# Side-chain changes in a minibinder against a Vibrionaceae ASCH domain-containing protein

An extended stretch of polypeptide poses a twofold chemical problem for a binder: its backbone amides need hydrogen-bond partners, while its nonpolar side chains need cover from water. The site on this ASCH domain-containing protein from Vibrionaceae combined such a stretch with a second surface of aromatic and acidic residues. All structures and binding outcomes described here were computed, and none was measured experimentally.

Target sequence: MDILSFYWKCMASSMDAKSQAYLEQYLQTLSQQEKDAIPSVSANYYCADEHNANACAELVRIGQKTASCSMELWYSEQGEMMPQVGNLQVVTNWDGEPVCVIRITDVRTCRYADVSEEFAHAEGEGDRTMAWWRKAHTRFFKAECEELGIEWHEQRLLLLERFEVVYPQLK

Starting binder sequence: GVKVRAEKTGPRSFAFYIEIDINYPEEEAIRGFARVAVPFLRANGLTDEEIEKVIEEAREEMRKAVERARRRRKAV

Predicted complex (target, then binder):
């Protein structure tokens, strides 16, 4: 007896036509070999509110913010695709307007408690100190954990990403 | 929009890969899925009743994917 079976892989994305067109401006500068090497593309803003999303987008655009992080559970438990070195992202502001294209240059995991002062500086936010970073990110992740109904603690794993602006070129 | 890829993985086994814009209307997404899936499944011998069940499963899978994406927190 042949039993009918289905496998589903279904994902939703914020990559809209405007972001796709913006990305194409960068892709047109690449060889076919370079394009074939790109593992994945996406579009998104940083943070979870308009003020911070717009502020972070500007910091990325000018080359001051060169790192970001997220809770690892989004990939291991919630089904998000793991970021890969070589991925391209159209960085947008809160309203979805593209501001630049970045390329992921490093991906690693780290406990929140073990995040280095150098990484906090690379994130480029606030006064770029570890103290500022800790205050801002504890607040952000606590709120995220509350919304998910889970306990926040400093031993939670983060995914740390490094990146560079590839379009438009910085001066 | 909606992008759909279907493949046969066995005599009566199939896989669907679906990518949806998070704000794309549900009925349009289902219509786009059906445009690809219905001819594919008919070519592989599924009945109209079986195909209707697949479409309902796809509807639920797309709803779950949109819900997951809307709950996703951004990187900081």
């Amino acid at each position: 007896m042949d039993i009918l079976s289905f496998y589903w892989k279904c994902m939703a994305s914020s990559m809209d036509a405007k972001s796709q067109a913006y990305l194409e401006q960068y892709l047109q500068t690449l060889s076919q070999q370079e394009k074939d090497a790109i593992p994945s593309v996406s579009a998104n803003y940083y943070c979870a509110d308009e003020h911070n999303a717009n502020a972070c987008a500007e910091l990325v655009r000018i080359g001051q913010k060169t790192a970001s992080c997220s809770m690892e559970l989004w990939y291991s438990e919630q089904g998000e695709m793991m970021p890969q070195v070589g991925n391209l992202q159209v960085v947008t502001n809160w309203d979805g307007e593209p501001v630049c294209v970045i390329r992921i240059t490093d991906v690693r995991t780290c406990r929140y408690a073990d995040v280095s002062e150098e990484f906090a500086h690379a994130e480029g936010e606030g006064d770029r100190t570890m103290a500022w970073w800790r205050k801002a990110h504890t607040r952000f992740f606590k709120a995220e954990c509350e919304e998910l109904g889970i306990e926040w603690h400093e031993q939670r794993l983060l995914l740390l990403e490094r990146f560079e602006v590839v379009y438009p070129q910085l001066k | 929009g909606v992008k759909v890829r279907a493949e046969k993985t066995g005599p009566r086994s199939f896989a669907f890969y679906i990518e949806i814009d998070i704000n794309y209307p549900e009925e349009e997404a289902i219509r786009g899925f059906a445009r690809v899936a219905v001819p594919f499944l008919r070519a592989n011998g599924l009945t109209d009743e079986e195909i209707e069940k697949v479409i309902e499963e796809a509807r639920e899978e797309m709803r779950k994917a949109v819900e997951r994406a809307r709950r996703r927190r951004k990187a900081v």

In the 76-residue starting design, the second strand paired with the target's N-terminal strand from Ser5 to Ser13, and the binder's helices covered target Phe6, Trp8 and Cys10. The binder's tail, residues 72 to 76, made backbone hydrogen bonds to target Cys47, Lys65 and Cys69. Each mutant of the binder was made from, and compared with, the best design so far.

## The paired strand and the tail

With Arg12Asn, Ile20Leu and Ala75Ile in place, the binder appeared to roughly match the starting design in predicted binding. All three positions kept their backbone hydrogen bonds. Asn12 lost contact with target Asp2 and Leu4, Leu20 touched target Ala12 instead of Cys10, and Ile75 lay against target Tyr46 as alanine had. The preserved backbone pairing may explain this tolerance. The changes were not kept.

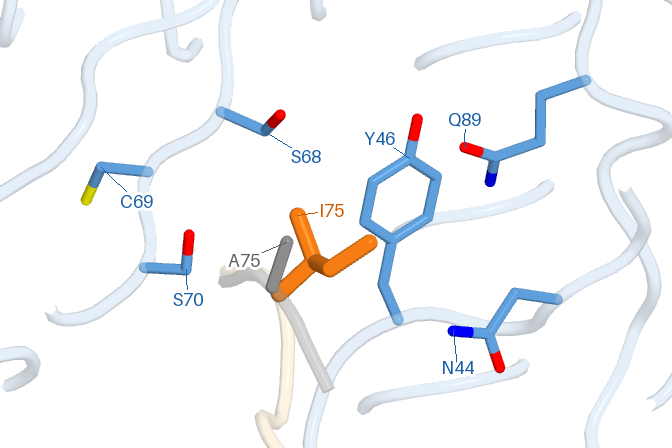
Ala75Ile is shown with the old side chain in gray, the new one in orange and target residues, including Asn44, Tyr46 and Ser70, in blue. These views use one predicted model apiece and draw its polar contacts as dashes; the text counts only contacts that most of the models share.

Under Ile20Val and Lys74Gln, the computed affinity hardly moved. Val20 also exchanged target Cys10 for Ala12. Whereas Lys74 had only grazed the target, Gln74 hydrogen-bonded to its Asn44 and rested against its Tyr45 and Cys47. These added contacts brought no evident net benefit, and the starting design was retained.

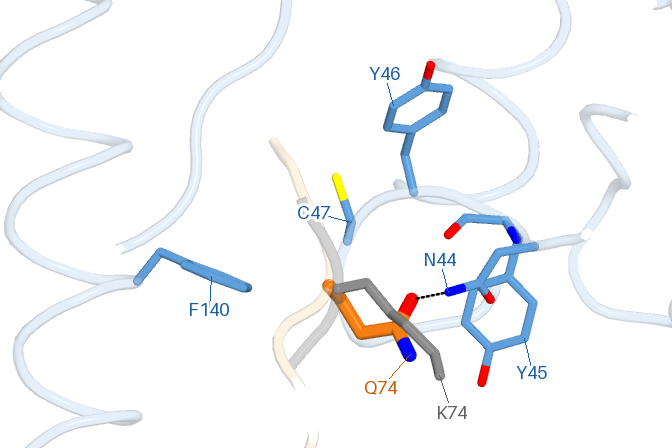
Lys74Gln is shown with target Asn44, Tyr45, Tyr46, Cys47 and Phe140.

Given Ile18Trp and Arg73Gly, the mutant was expected to bind about as well as the starting design. Trp18 kept the backbone pairing and the contact with target Cys10 but lost target Trp8, while Gly73 gave up the arginine's contact with target Glu144. Neither original side chain seemed essential, and neither change was adopted.

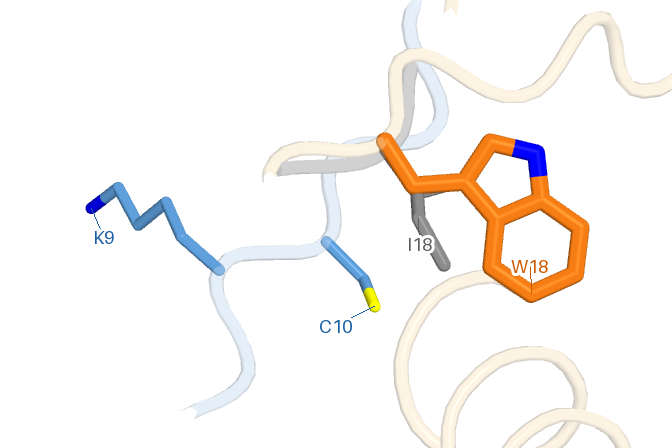
Ile18Trp is shown with target Lys9 and Cys10, with the old binder superposed on the new pose.

Under Leu41Tyr and Arg73Lys, predicted binding was worse, and the mutant was discarded. Leu41, in the first helix, had only brushed target Phe6, and Arg73 had touched target Glu144. The mutant could not be placed reliably, so its contacts were unknown. Because glycine had been tolerated at position 73, suspicion fell on the bulkier tyrosine, which may have disturbed the binder's own packing.

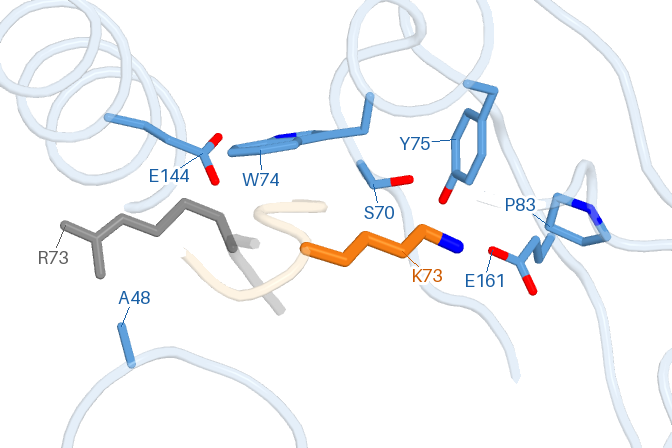
Arg73Lys is shown near target Trp74, Tyr75 and Glu144, with the mutant superposed on the earlier design's pose.

Our calculations indicated that Tyr17Phe, Ile18Val and Ile20Asp were together about neutral toward complex formation. The binder's strand nevertheless slid by two residues: Val18 paired with target Tyr7 and Lys9 instead of Lys9 and Met11, and Asp20 took over the latter pair while hydrogen-bonding to target Trp8. Phe17 kept target Tyr7 but lost Lys9. The target strand apparently accepted another register, although this mutant was not carried forward.

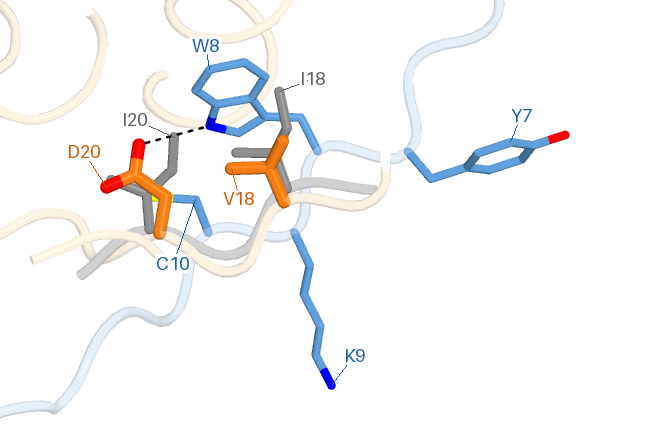
Ile20Asp and Ile18Val are shown with target Tyr7 through Cys10, with the old binder superposed on the new pose.

Bearing Leu46Trp, Arg73Tyr and Val76Tyr, the binder was predicted to bind far less strongly and was set aside. Leu46, in a loop, had covered target Leu4, Arg73 had met target Glu144, and Val76 had sat among target Cys47, His137 and Phe140. No dependable model of the new complex emerged. Crowding of the pocket around the terminal valine was plausible, but any of the new aromatic rings could have contributed.

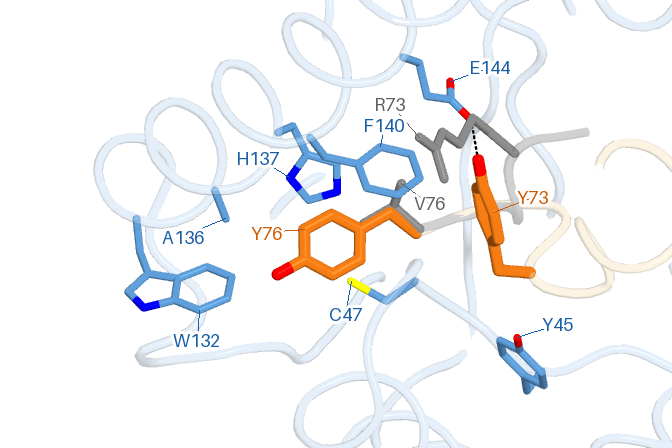
Val76Tyr and Arg73Tyr are shown with target Cys47, His137, Phe140 and Glu144.

## The target's N-terminal strand and the surface around its Tyr46

With Lys8Arg and Ile18Val in place, the modelled binder appeared to bind much like the starting design, which remained the best design so far. Position 8, in the binder's first strand, made no persistent target contact with either side chain. The shorter Val18 lost target Trp8 but kept Cys10 and the backbone bonds to Lys9 and Met11, which apparently sufficed.

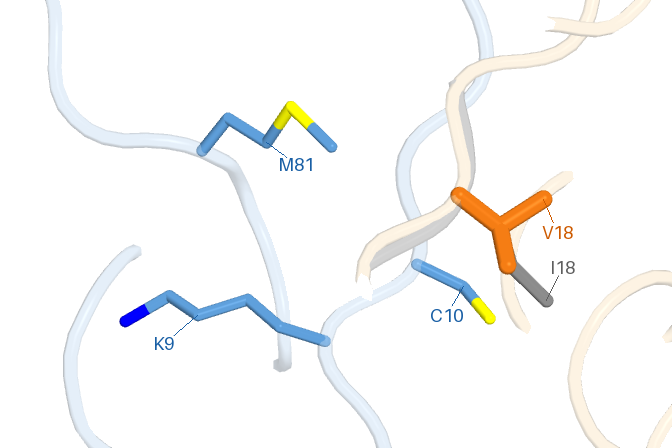
Ile18Val is shown with target Lys9, Cys10 and Met81, with the old binder superposed on the new pose.

Under Arg12Asn and Leu46Val, the predicted affinity stayed about level. Asn12 still met target Asp2, Leu4 and Ser5, and Val46 still covered target Leu4. The smaller side chains seemed adequate, even though some other contacts lapsed, including the hydrogen bond from binder Ser13 to target Ser5. Neither change was retained.

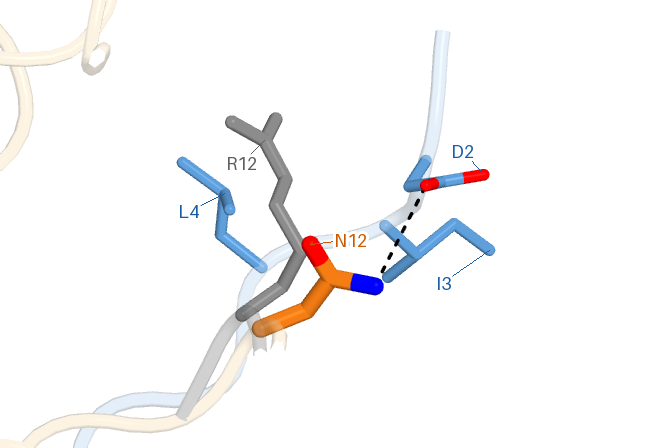
Arg12Asn is shown with target Asp2, Ile3 and Leu4, with the old binder superposed on the new pose.

Given Leu41Ser and Ala58Arg, the mutant was expected to fall far short of the starting design in binding, and it was dropped. Ala58, in the second helix, had lain against target Trp8, and Leu41 had been at the edge of target Phe6. The new arrangement was too uncertain to interpret. A long, charged arginine might have fitted poorly against the indole, or serine might have weakened the binder's nonpolar interior.

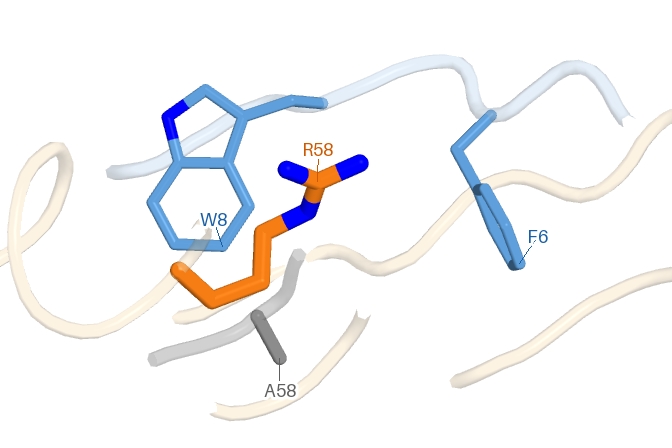
Ala58Arg is shown with target Phe6 and Trp8.

Under Ser13Asn and Ala75Trp, computed binding was essentially unaffected. In the strand, Asn13 kept the hydrogen bond to target Ser5 and added one to the backbone of target Ile3. In the tail, Trp75 reached target Asn44 as well as Tyr46, while binder Arg72 lost target Trp74. Position 75 seemed to have room for bulk without clearly rewarding it, and the starting design stood.

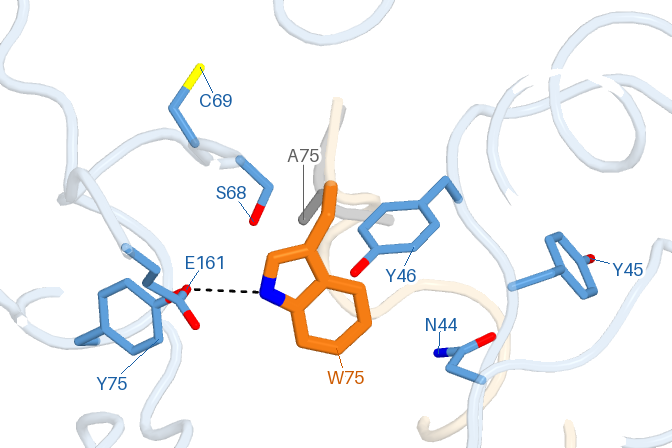
Ala75Trp is shown with target Asn44, Tyr46, Tyr75 and Glu161.

Our calculations indicated that Phe16Glu and Tyr17Lys strongly disfavored complex formation, so both were rejected. In the middle of the strand, Phe16 had nestled against target Phe6 and Trp8, and Tyr17 against target Tyr7 and Lys9. The mutant found no well-defined position on the target. Likely liabilities were a carboxylate between aromatic rings and a lysine beside a like charge, although their effects were not separated.

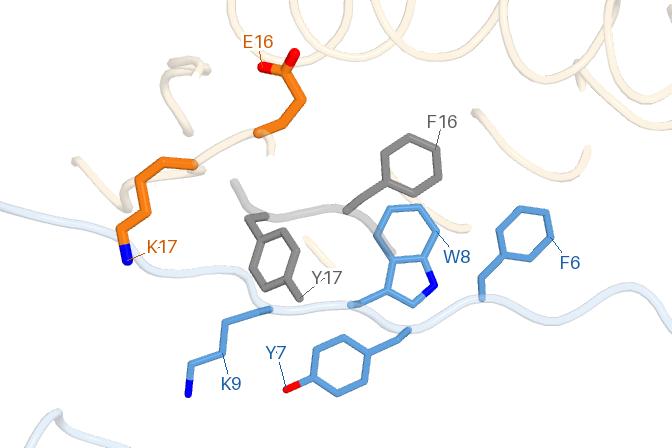
Phe16Glu and Tyr17Lys are shown with target Phe6 through Lys9, with the mutant superposed on the earlier design's pose.

## The tail and the pocket around the binder's C-terminus

Bearing Ile18Val and Lys74Ala, the binder was predicted to bind more strongly. Ala74 settled against target Tyr45 and Tyr46, whereas lysine had made only glancing contacts, and Val18 again lost target Trp8. Elsewhere, binder Tyr17 gained target Met81 and binder Arg68 gained target Trp74. Since earlier mutants containing Ile18Val had been neutral, Lys74Ala seemed the likelier contributor, though it was never tested alone. Both changes were carried forward.

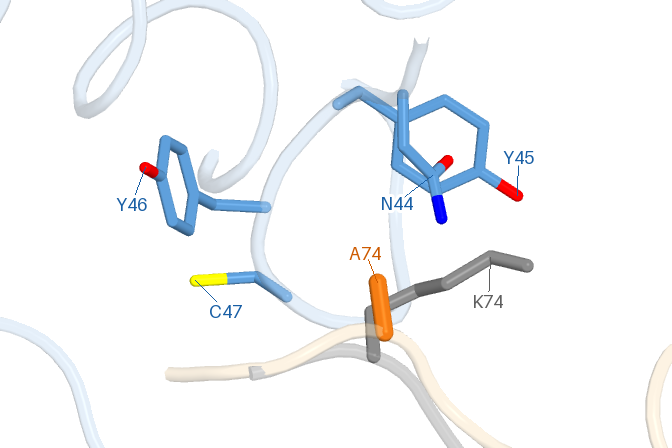
Lys74Ala is shown with target Asn44, Tyr45, Tyr46 and Cys47.

With Lys53Arg, Ala75Lys and Val76Ile in place, the binder was predicted to outbind the best design so far. Lys75 kept the alanine's contacts, touched target Ser70 and formed a salt bridge with target Glu161. Ile76 stayed against target His137, Phe140 and Phe141 and added packing with Cys69, although its backbone bond to target Lys65 was lost. Position 53, in the second helix, had no lasting target contact before or after. Charge pairing and a fuller pocket were both plausible causes, and all three changes were kept.

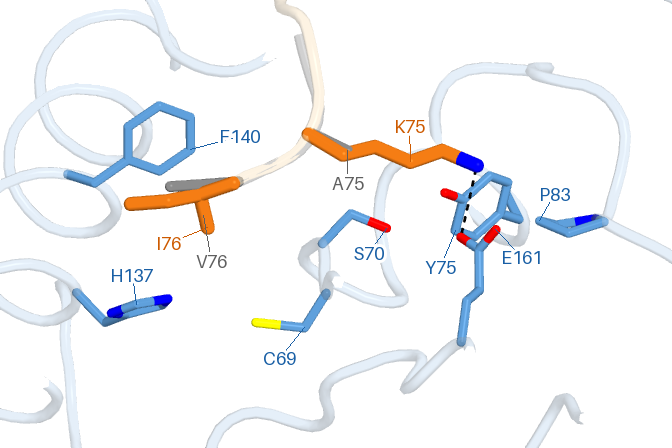
Val76Ile and Ala75Lys are shown with target Cys69, Ser70, His137, Phe140 and Glu161.

Under Phe33Trp, Ala69Asp and Ile76Asn, the computed affinity moved sharply downward, and the mutant was discarded. The strand slipped in register, and in the helices position 33 moved from target Trp8 to Phe6 and position 69 from target Ala12 to Cys10. Asn76 hydrogen-bonded to target His137 but lost packing with Cys69 and Phe141. A similar slip had been tolerated earlier, so a polar amide in the aromatic pocket may have mattered, but the helix changes could not be excluded.

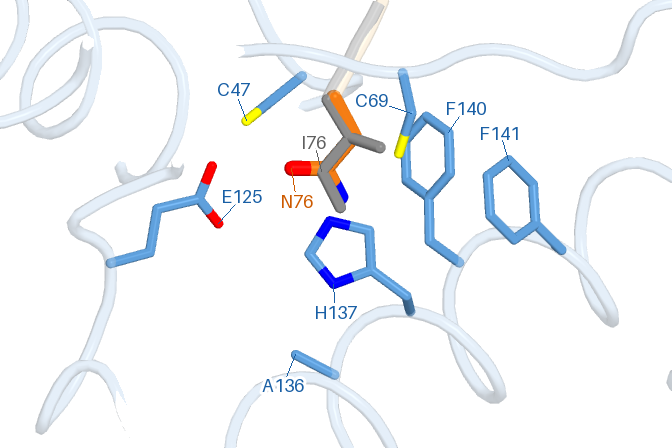
Ile76Asn is shown with target Cys69, His137, Phe140 and Phe141.

Given Arg73Met and Ala74Gln, the mutant was expected to surpass the best design so far in binding. Arg73 had by then been touching target Trp74, and Met73 extended this contact to target Tyr75 and Glu80, as might suit a flexible, nonpolar chain beside aromatic rings. Gln74 kept target Tyr45 and Cys47, lost Tyr46 and hydrogen-bonded to Asn44. Glutamine had made the same contacts in an earlier, neutral mutant, so the gain may have depended on methionine or on the altered tail. Both changes were adopted.

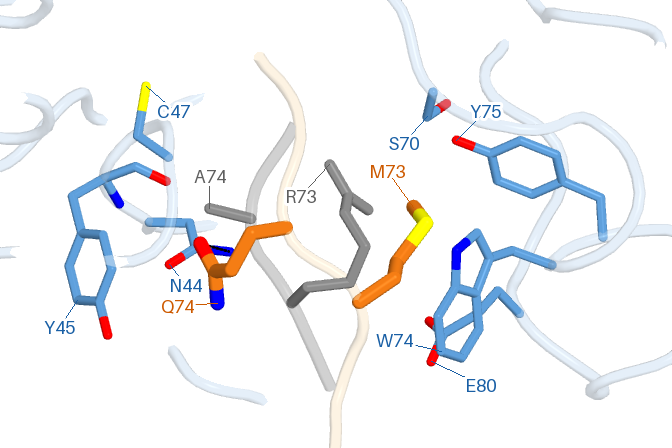
Arg73Met and Ala74Gln are shown with target Asn44, Tyr45, Trp74, Tyr75 and Glu80.

Under Gln74Gly and Ile76Val, predicted binding was far worse, and neither change was kept. Gly74 lost target Asn44, Tyr45 and Cys47, making a backbone hydrogen bond to target Glu144 instead, and binder Lys75 lost its packing against target Glu161. Val76 remained in the pocket but no longer reached target Phe141. Because valine had served in earlier designs, a tail loosened by glycine was a reasonable inference, perhaps compounded by the smaller terminal side chain.

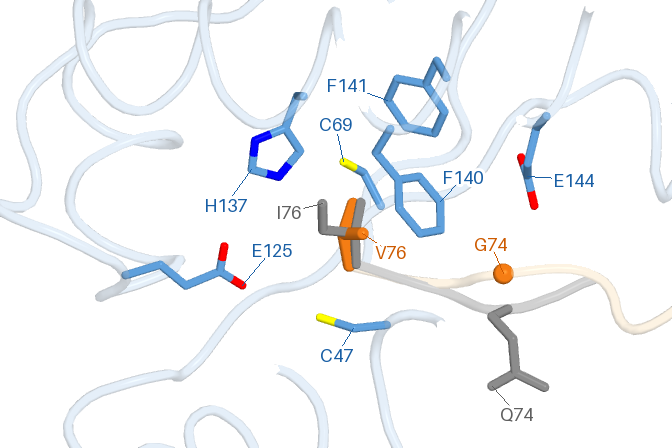
Ile76Val and Gln74Gly are shown with target Cys47, His137, Phe140, Phe141 and Glu144.

## The whole interface

The best design overall carried Ile18Val, Lys53Arg, Arg73Met, Lys74Gln, Ala75Lys and Val76Ile. It was predicted to bind far better than the starting design, and its interface was modelled with confidence.

Final binder sequence: GVKVRAEKTGPRSFAFYVEIDINYPEEEAIRGFARVAVPFLRANGLTDEEIERVIEEAREEMRKAVERARRRMQKI

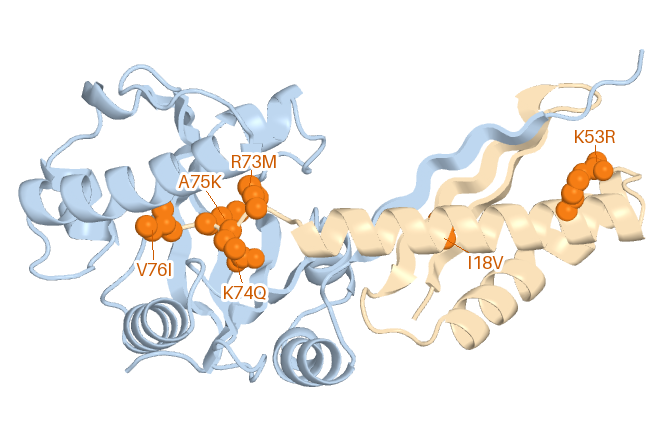
The final complex is shown with the target in pale blue, the binder in pale orange and the side chains that differ from the start as orange spheres.

The predictions favored a binder that paired its backbone with the target's N-terminal strand and covered target Phe6 and Trp8 with nonpolar groups, including an aromatic ring at binder position 16 and a small side chain at 58. Binder positions 12, 13, 18 and 20 tolerated other side chains. Every predicted gain involved the tail, where the favored combination was a flexible nonpolar residue at 73 against target Trp74 and Tyr75, alanine or glutamine at 74 against target Tyr45, a positive charge at 75 facing target Glu161, and a branched aliphatic residue at 76 among target His137, Phe140 and Phe141.

The predictions argued against charged residues at binder positions 16, 17 and 58, replacement of Leu41 by tyrosine or serine, glycine at 74, and tyrosine or asparagine at 76. Tryptophan at 33 or 46, aspartate at 69 and lysine or tyrosine at 73 also appeared only in disfavored mutants. Each of these came with other changes, so the individual warnings remained inferences.